The target was the biotin carboxyl carrier protein of acetyl-CoA carboxylase from an Armatimonadota bacterium.

Target sequence: MSDTKKQIERLVRLLDEHGLTGLRVRDGDRIIEVRRDLAQAGAPAVGQSPAAESEPDGVPVPSPMVGVFYRQPSPDEPHYVEVGDRIERGQVIGLIEAMKVFNEVESPVAGIVTAVLAESGALVQEGDPIMLVRTTG

Starting nanobody, numbered sequentially along its chain: EVQLQESGGGLVQAGGSLRLSCAASGRTYGIMIMGWFRQAPGKEREFVAEIRLFTGDTYYADSVKGRFTISRDNAKNTVYLQMNSLKPEDTAVYYCAAFHKFLGGYAYWGQGTQVTVSS

Every structure and outcome described here came from prediction, and no affinity was measured.

Round 1 made two mutations in the binder's CDR2, R52T and F54Y. Arg52 had formed a salt bridge with the target's Glu97, while Phe54 lay against target residues Tyr70, Gln72, Ser74, Pro75 and Ser120. The variant ranked far worse than the starting design, which remained the running best. It could not be placed reliably on the target, but threonine is too short and uncharged to replace arginine, so losing the salt bridge was a plausible cause.

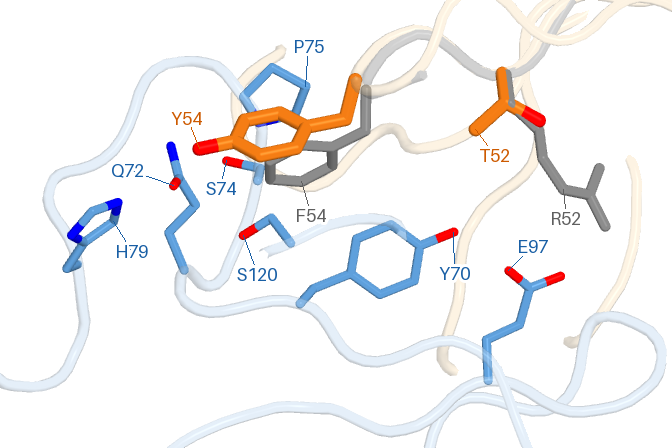
R52T and F54Y near target Tyr70, Pro75 and Glu97, with old side chains in gray, new ones in orange and target residues in blue. The close-ups each come from a single predicted structure, whose polar contacts are dashed; the text counts only contacts that most of the models share.

Round 2 paired F54Y with L53I, at a neighboring CDR2 leucine that had only grazed the target's Pro75. Predicted binding was reduced, and the binding geometry became uncertain. Isoleucine branches closer to the backbone and tyrosine adds a hydroxyl, either of which might have disturbed the loop's fit.

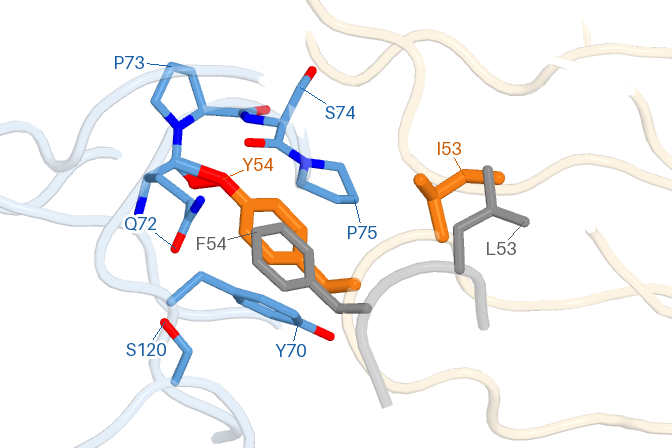
L53I and F54Y beside target Tyr70, Gln72, Ser74 and Pro75.

In round 3, F54Y came with Y29A in CDR1, where Tyr29 had rested on the target's Pro73 and Glu77. This pair was predicted to weaken binding, and no dependable pose emerged. Alanine gave up a ring that could cover proline. The recurrence of F54Y also suggested that a hydroxyl suited position 54 poorly, although it was never tested alone.

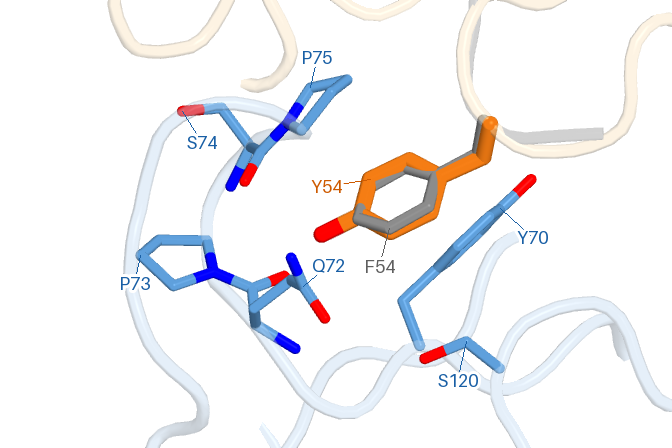
F54Y among target Tyr70, Gln72, Ser74, Pro75 and Ser120.

Round 4 changed CDR1 with G30V and I33Q. Gly30 had brushed the target's Pro73 and Ser74, and Ile33 had leaned on its Lys100. The variant was predicted to bind much more weakly, with no clear placement. Valine may have crowded a spot where glycine fitted, or polar glutamine may have been a poorer partner for the hydrocarbon stem of the lysine.

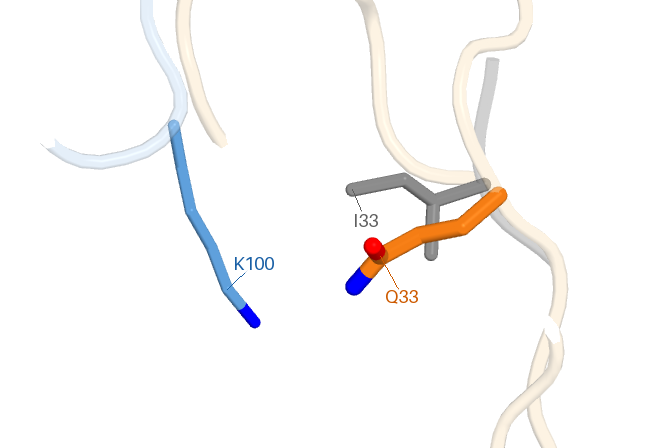
I33Q next to target Lys100.

Round 5 combined I33V and L53W, shortening the side chain against the target's Lys100 and enlarging the one near its Pro75. Predicted binding was greatly reduced, so the starting design still stood. Without a trustworthy pose, a gap at position 33 and crowding at position 53 were both possible explanations.

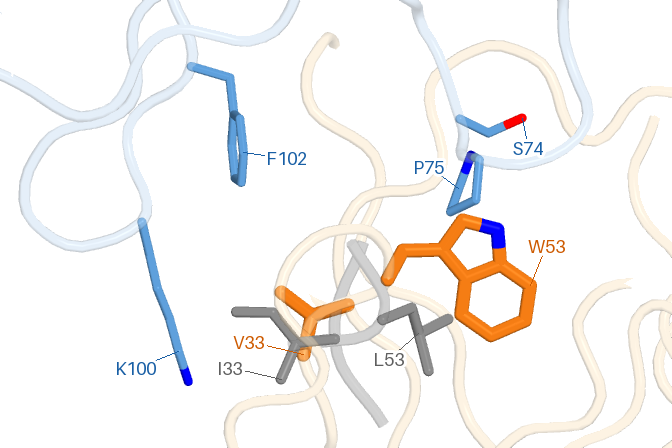
I33V and L53W with target Ser74, Pro75, Lys100 and Phe102.

Round 6 introduced I31Q and F54I. Ile31 in CDR1 had made only glancing contact with the target's Ser74 and Pro75, whereas Phe54 sat against the patch around its Tyr70 and Pro75. The variant ranked better and became the running best, carrying both mutations forward. Gln31 remained peripheral, and Ile54 kept the patch apart from Ser120. The binder's Leu53 and framework Asn74 now settled against Pro75, while its Tyr29 lost its hold on target Pro73 and its Phe99 on target Phe102. A smaller hydrophobic side chain at position 54 may have let CDR2 sit closer, though the two mutations were not separated.

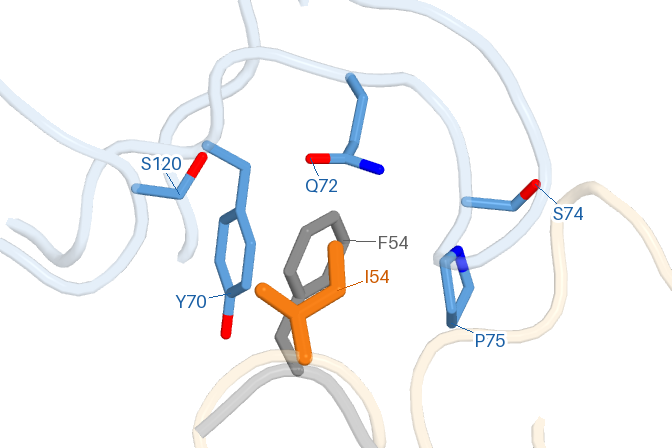
F54I facing target Tyr70, Gln72, Ser74, Pro75 and Ser120.

Round 7 tried L53N and Y106L. Leu53 now lay on the target's Pro75, and Tyr106 in CDR3 just reached its Lys100. Together the mutations were predicted to weaken binding severely, and the complex could not be modelled with confidence. Asparagine offered a polar amide to a nonpolar proline ring, while leucine removed a hydroxyl that could have engaged the lysine.

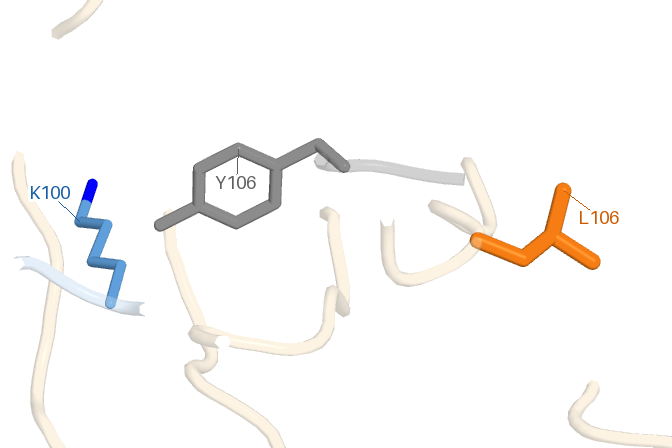
Y106L close to target Lys100.

Round 8 made Y29F and G30S in CDR1. Tyr29 now only skimmed the target's Ser74, Asp76 and Glu77, and Gly30 lay lightly along its Pro73, Ser74 and Glu77. This design ranked far worse and had no well-defined pose. As with valine earlier, a side chain at position 30 may have obstructed a close approach, but the lost tyrosine hydroxyl could not be excluded.

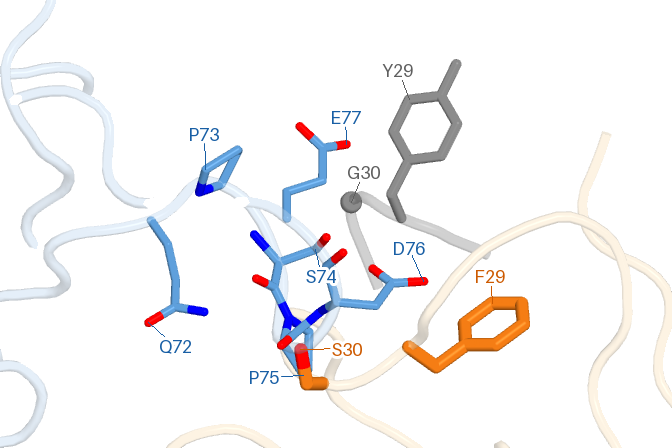
Y29F and G30S along the target loop from Gln72 to Glu77.

Round 9 brought E50D in CDR2 and K101A in CDR3. Glu50 had formed a salt bridge with the target's Lys100. The binder's Lys101 had hydrogen-bonded to the backbone of target Pro73 and lain against target Phe102. The variant was predicted to bind far more tightly, and both mutations joined the running best. Asp50 kept the salt bridge, and Ala101 still met Phe102. CDR1 now engaged Pro73, with Tyr29 and Met32 resting on it and Gly30 making a backbone-to-backbone hydrogen bond. Removing the long lysine may have opened that space and avoided the cost of partly burying a charge, though the shorter acid could also have contributed.

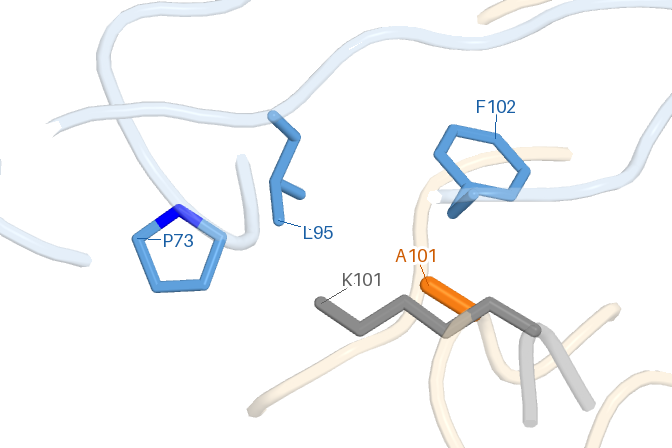
K101A beside target Pro73, Leu95 and Phe102.

Round 10 combined Y29F with Q31I, a return to the original isoleucine. Tyr29 had covered the target's Pro73 and Glu77, while Gln31 had sat at the fringe of its Pro73, Ser74 and Pro75. Predicted binding was improved, and this became the running best. Both new side chains kept their predecessors' contacts. The backbone hydrogen bond of Gly30 moved from target Pro73 to Ser74, which the binder's Met32 also contacted. More hydrophobic residues may have seated CDR1 better. Since Y29F was tolerated here, G30S looked the likelier problem in round 8, although the background differed.

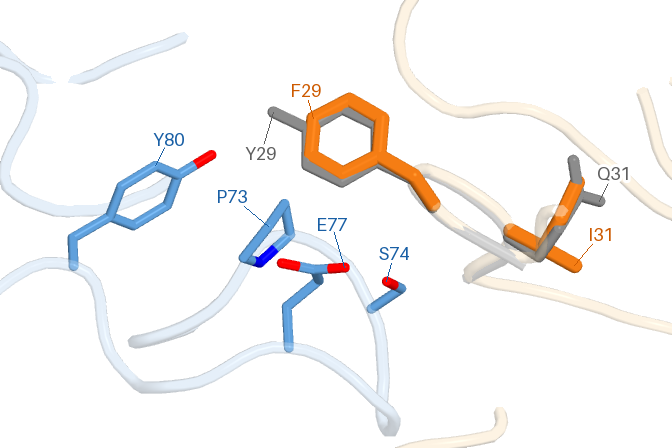
Y29F and Q31I near target Pro73, Ser74, Glu77 and Tyr80.

Round 11 tested T28S and G30R in CDR1, where Thr28 had hydrogen-bonded to the target's Asp76 and the Gly30 backbone to its Ser74. The result ranked worse. Ser28 preserved its bond, and Arg30 lay on Pro73 with a backbone hydrogen bond to Glu77. However, the binder's Phe29 and Phe102 both lost target Pro73, and Met32 lost Ser74. The arginine seemed to have made its contacts by displacing its neighbors.

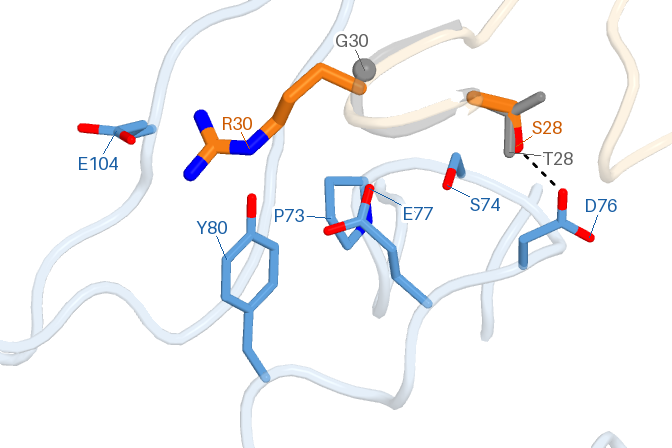
T28S and G30R with target Pro73, Ser74, Asp76 and Glu77.

Round 12 made F29Y and T58A. Phe29 had rested on the target's Pro73 and Glu77, and Thr58 in CDR2 had no persistent target contact. Predicted binding was essentially unchanged, and neither mutation was kept. Tyr29 took the same contacts and Ala58 stayed clear of the target, although the binder's Thr55 lost target Tyr70. Either ring appeared to serve at position 29, hinting that Ile31 had mattered more in round 10.

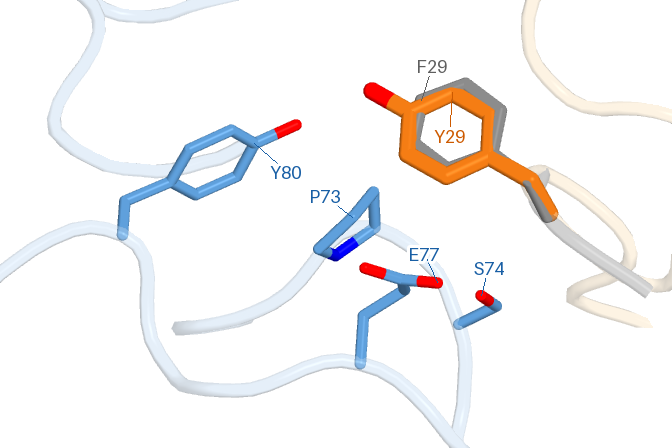
F29Y against target Pro73 and Glu77.

Round 13 paired T58A with R52N, replacing the arginine that bridged to the target's Glu97. The variant was predicted to bind more weakly. Asn52 hydrogen-bonded to target Tyr70 instead, and Thr55 again lost that tyrosine. Because T58A had just appeared in a neutral pair, the likely cost was trading a salt bridge for an uncharged hydrogen bond.

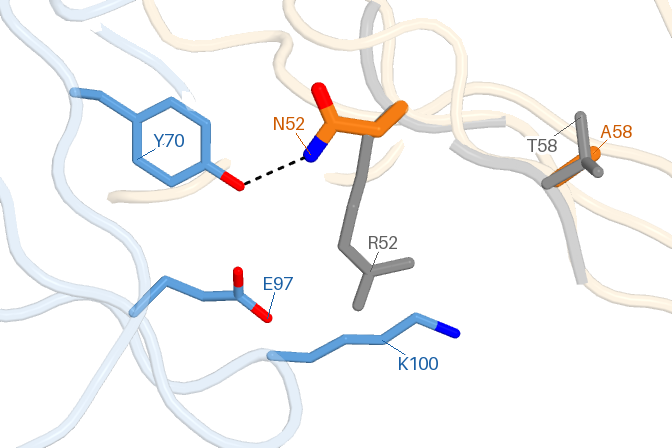
R52N and T58A shown with target Tyr70, Glu97 and Lys100.

Round 14 introduced T55D and F102Y. Thr55 in CDR2 had touched the target's Tyr70, and the binder's Phe102 in CDR3 had nestled among target Pro73, Leu95 and Glu104. Predicted binding was sharply reduced, leaving the pose unresolved. Both mutations added polarity at packed surfaces, and either a carboxylate against Tyr70 or a hydroxyl near Leu95 might have shed water without adequate compensation.

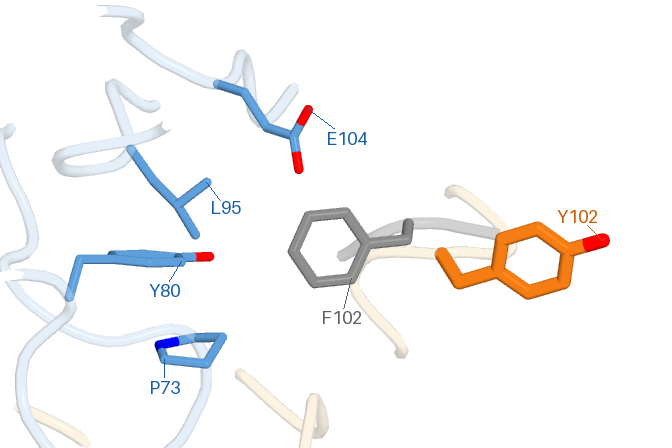
Binder mutation F102Y among target Pro73, Tyr80, Leu95 and Glu104.

Round 15 tried I31Y and I54T. Ile31 had lightly touched the target from Pro73 to Pro75, and Ile54 had fitted against its Tyr70, Gln72, Ser74 and Pro75. The design ranked far worse and yielded no credible placement. Threonine, like tyrosine before it, put a hydroxyl at position 54, consistent with a preference for purely nonpolar side chains there. The bulk of Tyr31 could also have interfered.

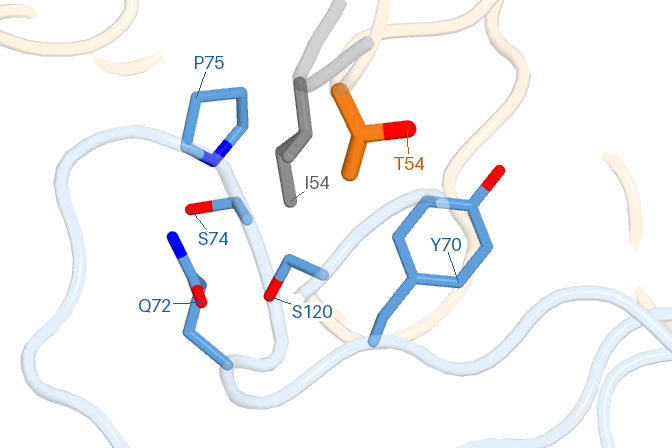
I54T beside target Tyr70, Gln72, Ser74 and Pro75.

Round 16 combined D50E with G105E. Asp50 had paired with the target's Lys100, while Gly105 in CDR3 had no lasting contact. The variant ranked about level with the running best and was not adopted. Glu50 maintained the salt bridge and Glu105 found no steady partner, though the binder's Tyr106 lost a hydrogen bond to Lys100. Either acid seemed adequate at position 50, which pointed toward K101A as the main contributor in round 9.

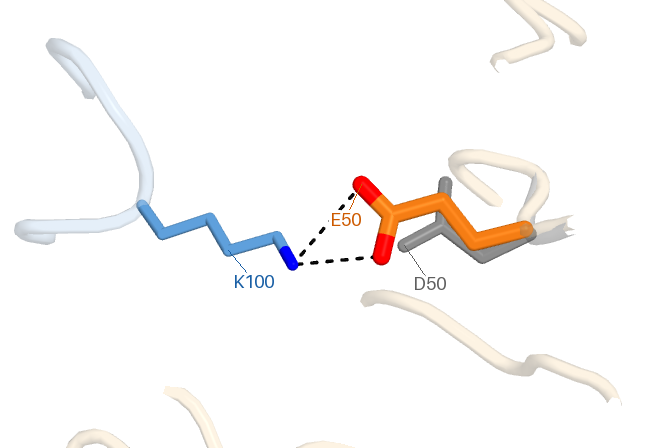
D50E opposite target Lys100.

Round 17 made R52K and L53R, at the residues contacting the target's Glu97 and Pro75, respectively. These were predicted to weaken binding greatly, and no reliable complex was obtained. Lysine kept the charge but lacked the reach and hydrogen-bonding geometry of arginine, while Arg53 brought a charge to a nonpolar contact. Either could have been responsible.

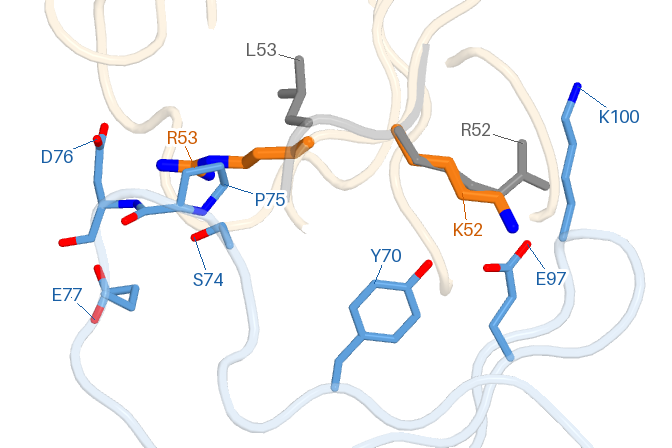
R52K and L53R with target Tyr70, Pro75, Glu97 and Lys100.

The best design overall was the one from round 10, which differed from the start by Y29F, E50D, F54I and K101A. It ranked far better than the starting design, and its interface was predicted with confidence.

Final sequence: EVQLQESGGGLVQAGGSLRLSCAASGRTFGIMIMGWFRQAPGKEREFVADIRLITGDTYYADSVKGRFTISRDNAKNTVYLQMNSLKPEDTAVYYCAAFHAFLGGYAYWGQGTQVTVSS

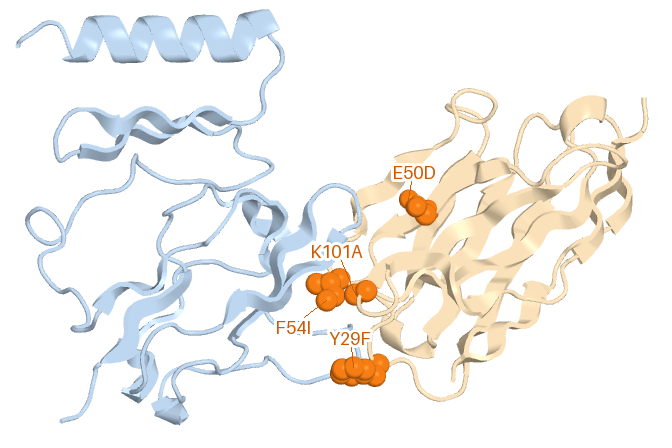
The final complex, with the target in pale blue, the binder in pale orange and side chains that differ from the start as orange spheres.

The predictions favored a binder that fitted closely around the target's Tyr70 and its loop from Gln72 to Glu77. On the binder, that meant an aromatic ring at position 29, Met32 and Phe102 around target Pro73, and Leu53 and Ile54 against Pro75. Glycine at position 30 and alanine at 101 appeared to leave room for this approach, while a hydroxyl at position 28 bonded to Asp76.

The favored designs also held two salt bridges, from Arg52 to target Glu97 and from either acid at position 50 to target Lys100. The binder's Ile33 and Phe99 covered that lysine and the target's Phe102, and Tyr106 added a hydrogen bond to the lysine. Positions 58 and 105 seemed tolerant. With the caution that mutations always came in pairs, the predictions argued against adding a side chain at position 30, replacing Arg52, Ile33 or Leu53, keeping lysine at 101, or adding polarity at binder positions 54, 55 and 102.